The antibody Fv studied here covered a patch of an SRPBCC family protein from Pseudomonas, where several loops and short stretches of strand met the face of a helix. The surface mixed hydrophobic side chains with acidic ones. All structures were computed, and every effect on binding was judged from a modelled interface rather than measured.

Target sequence: MTNAYASIKIDVDADQIWQLMGGFGSLPDWLPFVVESQLSEGGRVRHLKDIEGNVIIERLLSFNEAEKSYRYTIIEGPAPIKDYDSTLRVLTDVSGKSAKVEWFCTFTATHISQAEAESLFTQFYQDGLTALKQAVEAR

Starting Fv, numbered sequentially along each chain: VH: QVKLVESGGGVVQPGRSLRLSCEASGFTVLFYMMHWVRQAPGKGLEWVAVIKSFTDKKYYADSVKGRFTISRDNSKNTVFMQMDSLRAEDTAVYYCHRPDSMRLFEDTYWGQGTLVTVSS VL: DIQMTQSPSTLSASVGDRVTITCRASQSVKNYLAWYQQKAGKAPKLLIYKATSLKSGVPSRFSGSGSETDFTLTISSLQPDDVATYYCQQFSPKSLTFGQGTKVEIK

Structure prediction before any mutation:
Amino acid sequence: MTNAYASIKIDVDADQIWQLMGGFGSLPDWLPFVVESQLSEGGRVRHLKDIEGNVIIERLLSFNEAEKSYRYTIIEGPAPIKDYDSTLRVLTDVSGKSAKVEWFCTFTATHISQAEAESLFTQFYQDGLTALKQAVEAR
Amino acid sequence: QVKLVESGGGVVQPGRSLRLSCEASGFTVLFYMMHWVRQAPGKGLEWVAVIKSFTDKKYYADSVKGRFTISRDNSKNTVFMQMDSLRAEDTAVYYCHRPDSMRLFEDTYWGQGTLVTVSS
Amino acid sequence: DIQMTQSPSTLSASVGDRVTITCRASQSVKNYLAWYQQKAGKAPKLLIYKATSLKSGVPSRFSGSGSETDFTLTISSLQPDDVATYYCQQFSPKSLTFGQGTKVEIK
Repeated sequence: MTNAYASIKIDVDADQIWQLMGGFGSLPDWLPFVVESQLSEGGRVRHLKDIEGNVIIERLLSFNEAEKSYRYTIIEGPAPIKDYDSTLRVLTDVSGKSAKVEWFCTFTATHISQAEAESLFTQFYQDGLTALKQAVEAR
Repeated sequence: QVKLVESGGGVVQPGRSLRLSCEASGFTVLFYMMHWVRQAPGKGLEWVAVIKSFTDKKYYADSVKGRFTISRDNSKNTVFMQMDSLRAEDTAVYYCHRPDSMRLFEDTYWGQGTLVTVSS
Repeated sequence: DIQMTQSPSTLSASVGDRVTITCRASQSVKNYLAWYQQKAGKAPKLLIYKATSLKSGVPSRFSGSGSETDFTLTISSLQPDDVATYYCQQFSPKSLTFGQGTKVEIK
């Protein structure tokens, strides 16, 4: 069992972040790695295309508007992993004027080491959250 | 520190073969698209080949298709290019290149290049 | 394949001049375009990524503009250190494509 975690502080309120981040189809709006997203199955599945042209298919596991959180898994993708369970969520700071965004997962690595897999996803999440911050702050 | 080191260049006659190597350090080559780019003396940059991240999918410029083969050995963290049926127009400095496909920001890398000369 | 047409092939200007290099793609590349500087005997050096974003450490006299098919690299005030050959490059899932290059010289 391998895991990865990243977080970032953004000095805007959580509602502003969630407006951009919280749509299951919104990855192309803030994550440069994903160039296309199309929803199917009533919005529970997203069909992604990455910048390398790979198809990635992901399924929503749970969605909580009040908690500004969703969980998802990978049905199909190029990375050598299985049993991927990921959470993206916004936590309001006690002041209500800033927020923390967390992106974390558990999975099983296949054909690569646990350390390599953890490093890959930690870096991917860190870079993605940096891009989210830039996109939110540019609005 | 990310570093790319090419080797295997030399002088060969037309019709012969060479194998280029690109040894990477500071990152895992499996996780990135890896390219060969060449530059003939006094000429511009020309893309040659790519091997995709995670998969064995490979693409080639028309000028080398059927003669060159890109490959990867993950245990050595090394990308190769087998060059068969070499022609005079293949004379160039060959660069190993990693663009940053994960971020689209500013982290791109080039090796120092290795010279291949094809002449009678 | 996407073709990149770069102009001019050679450019000669005085120190302090504004220099403009253009690059046109045969089809839309959105903003997946980079500009490189190459000095003799060296590997190319990234200047601009995503069409308009300046790489850290690159002088602010360099700027990029454009999107889709038409792109421009501008040097607002040419310096002696800017003598080099410049290339545009598009990124696509199956290949890279370079412009043929622009050699910049000082009169």

At the outset, heavy-chain K52, S53 and S101 hydrogen-bonded to target E52. Heavy-chain F31 and F54 lay against target L120 and nearby loops, and heavy-chain R103 formed a salt bridge with target D127. Each variant was built on, and compared with, the best design so far, termed the incumbent.

The first variant, heavy-chain T28N, F54Y, M102W and R103Y, was predicted to weaken affinity. The tryptophan spread from target L31–F33 to the helix, but the tyrosine at 103 could not replace the salt bridge to target D127, and the pose shifted. The added packing may not have compensated for these changes.

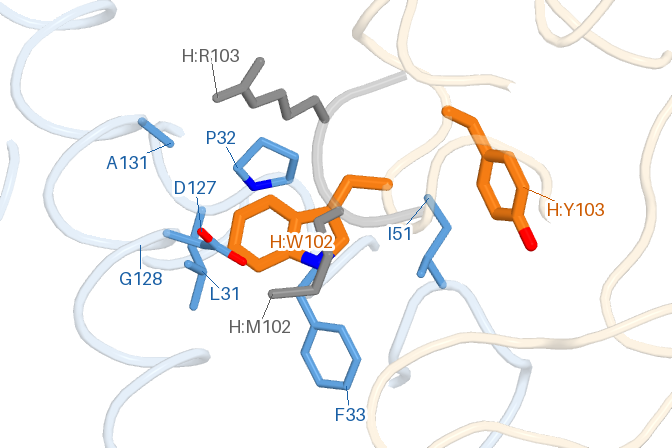
Heavy-chain M102W and R103Y near target P32, F33 and D127, with the old binder laid onto the new pose (old side chains gray, new ones orange, target residues blue). These views use one predicted model apiece and draw its polar contacts as dashes; the text goes by what most predictions agree on, which may be fewer bonds.

Incorporating heavy-chain K52Y, S53T and S101T with light-chain Y32N was expected to reduce affinity sharply. No reliable pose emerged. All three hydrogen-bonding partners of target E52 had been replaced at once, which plausibly disrupted the polar network around it.

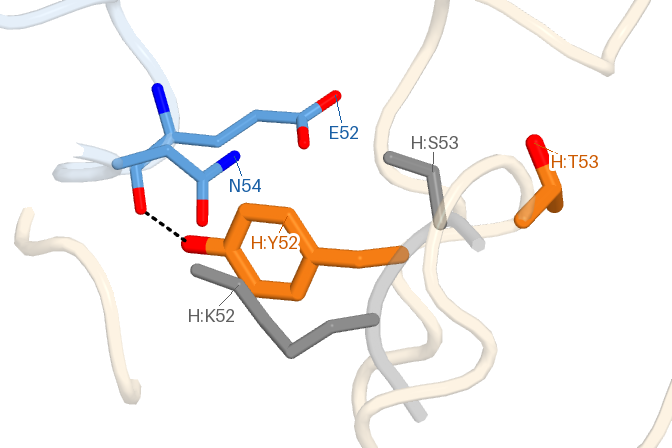
Heavy-chain K52Y and S53T beside target E52 and N54.

Taken on its own, heavy-chain P99V appeared to favor binding in the model, and it entered the incumbent. Neither residue made steady contact with the target, yet heavy-chain T28 gained a hydrogen bond to target E116, while heavy-chain M102 and L104 settled against target L120 and P32, respectively. Removing proline's backbone constraint may have let CDR-H3 seat better.

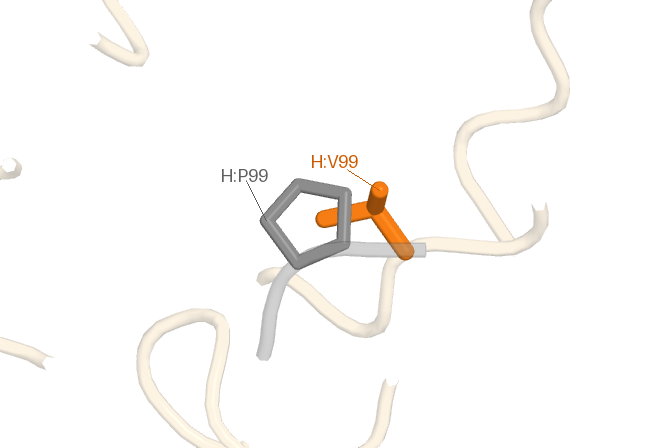
Heavy-chain P99V, with no target residue close enough to be drawn.

With light-chain P93D, the modelled complex seemed far more loosely bound. Proline had rested against target E52 and G53, whereas aspartate held no lasting contact, and light-chain Y32 lost target I51. A carboxylate so near the target's glutamate was probably repelled.

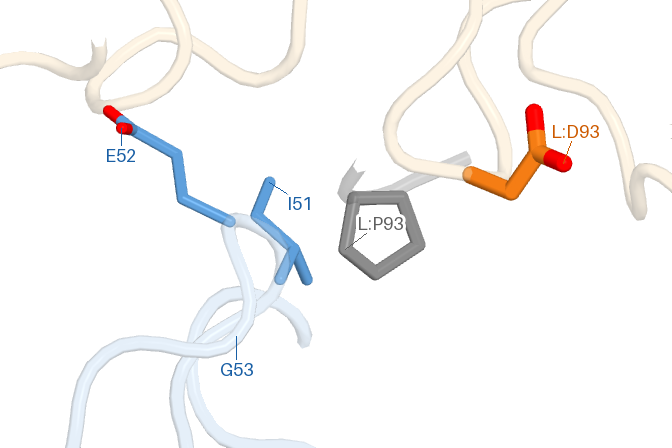
Light-chain P93D beside target I51, E52 and G53.

Heavy-chain T28S and F105M with light-chain P93F amounted to a large predicted setback. Serine lost the hydrogen bond to target E116, methionine gave up the packing on target I51, and the new phenylalanine met target E52 but not G53. Any of these losses could have contributed.

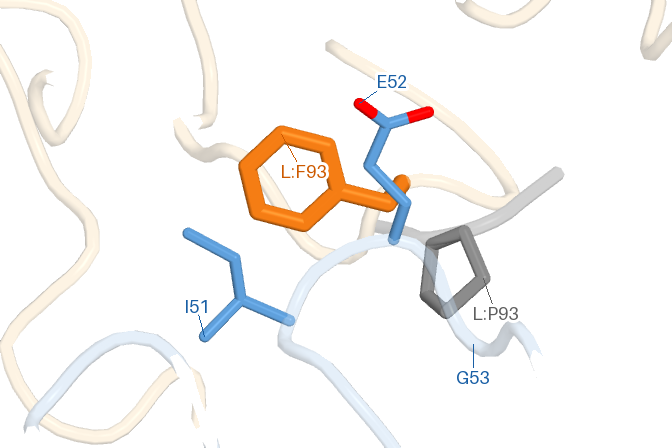
Light-chain P93F beside target I51, E52 and G53.

Heavy-chain L30N, K52R, F54S and R103K were computed to weaken affinity greatly. Serine hydrogen-bonded to the backbone of target P78 but abandoned the ring's contacts with target A79, P80 and L120. Although R52 and K103 kept their positive charges, the salt bridges to target E52 and D127 disappeared, suggesting that geometry mattered as well as charge.

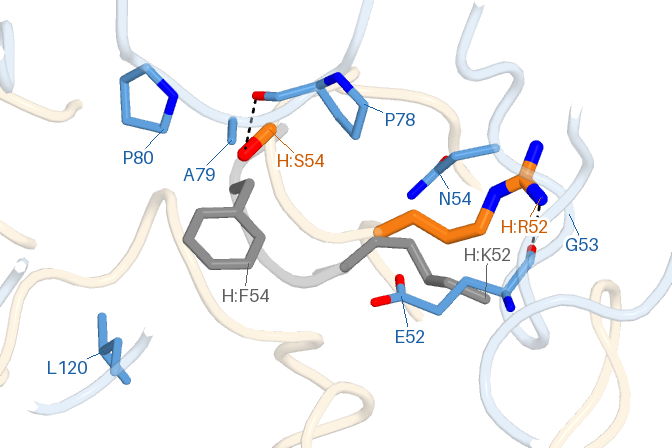
Heavy-chain F54S and K52R near target E52, G53 and P78–P80.

Incorporating heavy-chain D100N with light-chain V29T, Y32F and P93V was predicted to boost affinity, and all four were carried forward. Light-chain F32 still covered target I51, and light-chain V93 preserved proline's contacts with target E52 and G53. Heavy-chain T28 gained a backbone hydrogen bond to target E116, though heavy-chain K52 lost its bond to the backbone of target E52 and some packing on target L120 went too. Removing a negative charge near an acidic surface may have helped, but no mutation was isolated.

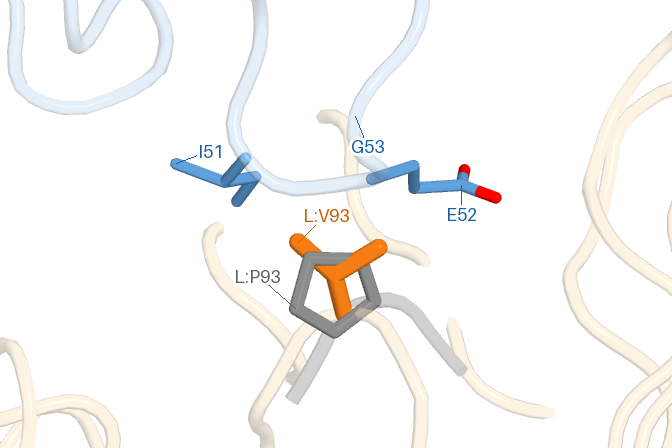
Light-chain P93V beside target I51, E52 and G53.

Taken as a set, heavy-chain L30G and F54Y with light-chain T52S appeared to favor binding in the model, and they joined the incumbent. Tyrosine kept the ring against target P78–P80, and the other two new residues had no stable target contact. Heavy-chain T28, F31 and M102 reached target I112, P80 and F121, respectively, although the latter two gave up target E116 and F33. Dropping the leucine side chain perhaps let CDR-H1 settle closer. F54Y had also been in the first variant, so its own contribution remained uncertain.

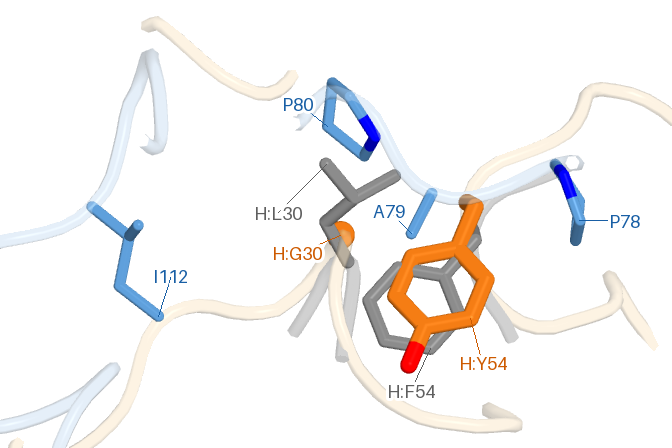
Heavy-chain F54Y and L30G near target P78–P80 and I112.

With heavy-chain F31Y, K52F and S53E, the predicted complex seemed much more loosely bound. Its pose could not be placed with confidence. The mutations removed a lysine and a hydrogen-bonding serine from beside target E52 and introduced a like charge, a probable source of repulsion.

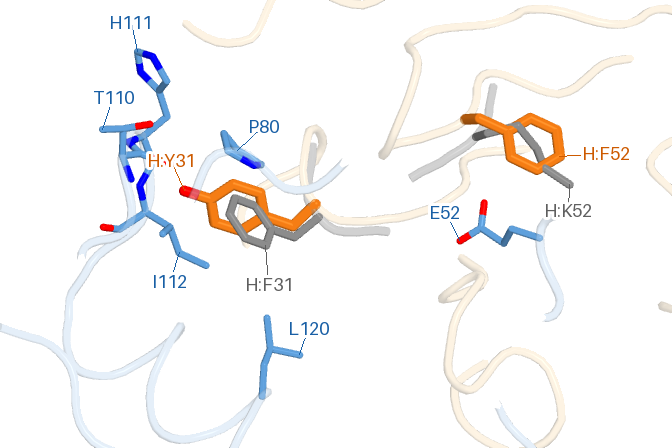
Heavy-chain F31Y and K52F near target E52, P80, I112 and L120, with the variant laid onto the earlier design's pose.

For heavy-chain T28K, F31I and N100W, the computed result was a major setback. The pose moved, with residues 28 and 31 leaving target I112 for the region of target Q123, and the tryptophan meeting target I51. New hydrogen bonds formed elsewhere, but apparently did not make up for those lost from heavy-chain T28 to target E116 and from heavy-chain S101 to target E52.

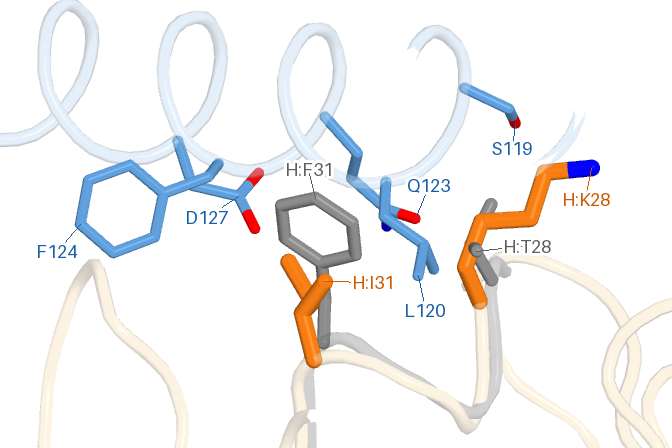
Heavy-chain F31I and T28K near target L120, Q123 and F124, with the old binder laid onto the new pose.

Heavy-chain T28I, F31W and L104I with light-chain K50W were predicted to weaken affinity severely. No dependable pose was available to interpret. Isoleucine could not supply threonine's side-chain hydrogen bond to target E116, and the tryptophans may have crowded sites already occupied near target I112 and P32.

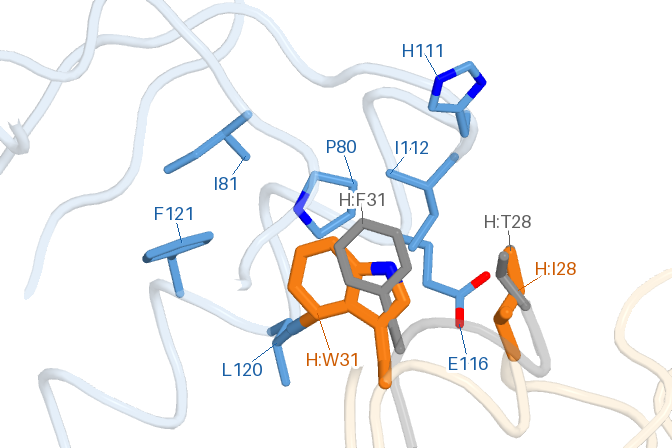
Heavy-chain F31W and T28I near target P80, I112, E116 and L120.

Incorporating heavy-chain F27M, F31M and F105A with light-chain F32S was expected to reduce affinity greatly. The binding mode was again unresolved. Every mutation removed an aromatic ring, including both that had covered target I51 and the one spanning target P80, I112 and L120, so lost hydrophobic packing was a likely cause.

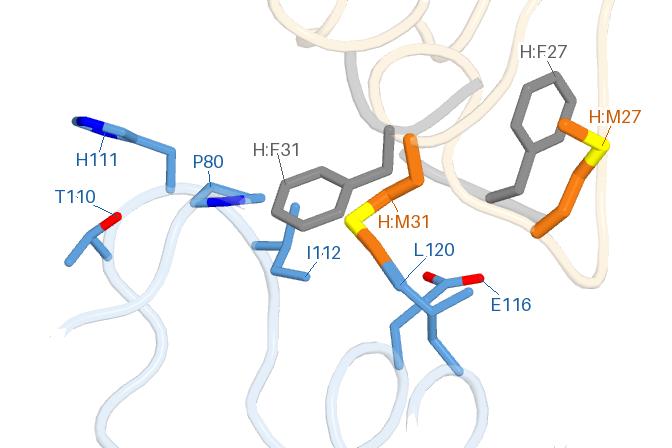
Heavy-chain F31M and F27M near target P80, I112, E116 and L120.

Taken together, heavy-chain F105L and light-chain F32M and V93M appeared to disfavor binding strongly in the model. Neither replacement for phenylalanine held on to target I51, although light-chain F91 picked it up, and light-chain M93 traded target E52 for K49. Hydrophobicity alone did not seem to substitute for the shape of the rings.

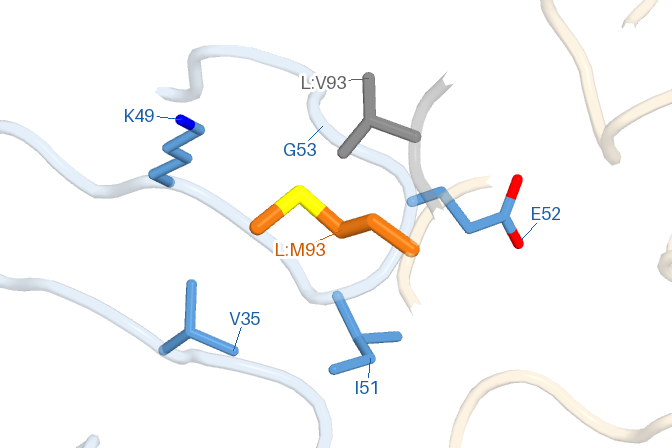
Light-chain V93M near target K49 and I51–G53.

With heavy-chain T28N alone, the modelled complex seemed more loosely bound. The backbone hydrogen bond to target E116 survived, but the side-chain bond and the packing on target I112 did not. Threonine's hydroxyl and methyl groups presumably served the polar and nonpolar neighbors at once.

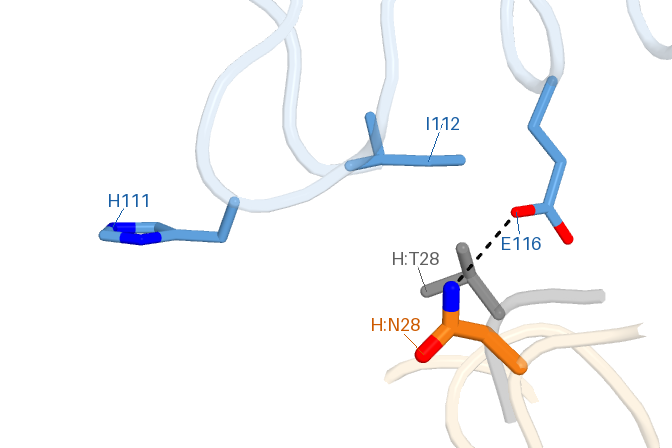
Heavy-chain T28N beside target H111, I112 and E116.

Heavy-chain L104W proved a large predicted setback. Tryptophan touched target P32 and F33 just as leucine had, so the local contacts did not explain the result. Heavy-chain T28 lost target I112 and heavy-chain M102 exchanged target F121 for F33, hinting that the added bulk disturbed the wider fit.

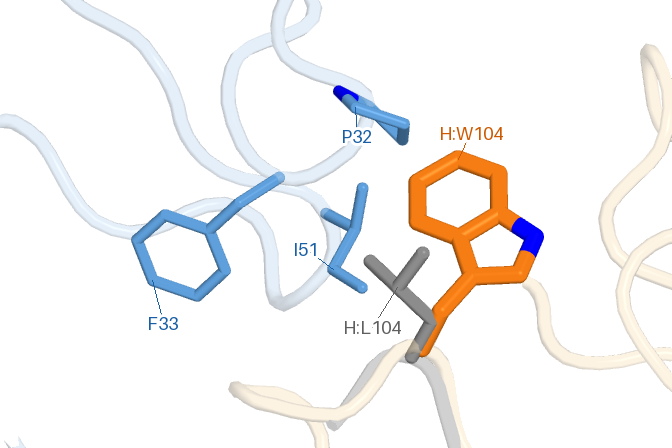
Heavy-chain L104W beside target P32, F33 and I51.

Heavy-chain F31L, Y32R and S101W with light-chain F32Y were computed to weaken affinity substantially. Leucine retained target L120 but not P80 or I112, and arginine lost the tyrosine's contact with target L120. Heavy-chain T28 also lost target I112 and its backbone bond to E116. The tryptophan kept a hydrogen bond to target E52 and added F33, while light-chain Y32 stayed on target I51, so the loosening of CDR-H1 was the more visible cost.

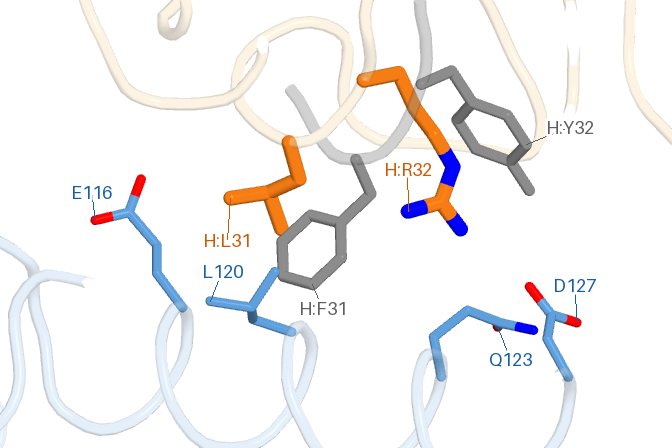
Heavy-chain F31L and Y32R near target E116, L120 and Q123, with the old binder laid onto the new pose.

The best design overall therefore carried heavy-chain L30G, F54Y, P99V and D100N with light-chain V29T, Y32F, T52S and P93V. It was predicted to bind far better than the starting Fv, through a confidently modelled interface.

Final sequence: VH: QVKLVESGGGVVQPGRSLRLSCEASGFTVGFYMMHWVRQAPGKGLEWVAVIKSYTDKKYYADSVKGRFTISRDNSKNTVFMQMDSLRAEDTAVYYCHRVNSMRLFEDTYWGQGTLVTVSS VL: DIQMTQSPSTLSASVGDRVTITCRASQSTKNFLAWYQQKAGKAPKLLIYKASSLKSGVPSRFSGSGSETDFTLTISSLQPDDVATYYCQQFSVKSLTFGQGTKVEIK

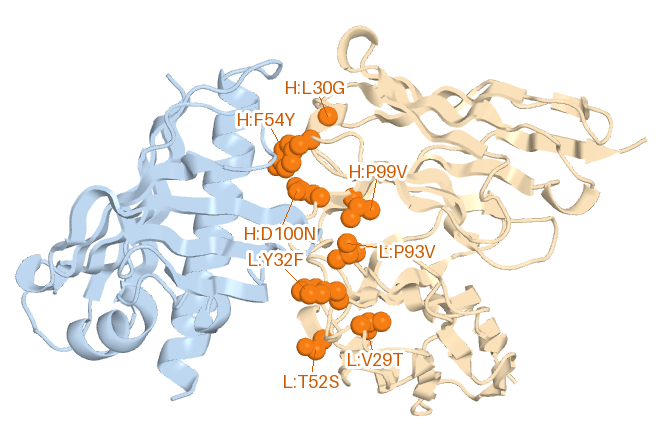
The final complex, with the target pale blue, the binder pale orange and side chains that differ from the start as orange spheres.

The predictions favored a binder that met the target's acidic residues with well-placed partners: serines at heavy-chain 53 and 101, with lysine at 52 nearby, for E52; threonine at heavy-chain 28 for E116; and arginine at heavy-chain 103 for D127. For the nonpolar patches they favored aromatic rings, at heavy-chain 31 over target P80, I112 and L120, at heavy-chain 54 over target P78–P80, and at heavy-chain 105 and light-chain 32 over target I51. Methionine at heavy-chain 102 against target F121 and F124, leucine at heavy-chain 104, a compact nonpolar residue at light-chain 93 and valine rather than proline at heavy-chain 99 completed the preferred fit. The predictions disfavored negative charge beside target E52, tryptophan at heavy-chain 104 and removal of the interface rings, although evidence from combined mutations was less secure than that from single ones.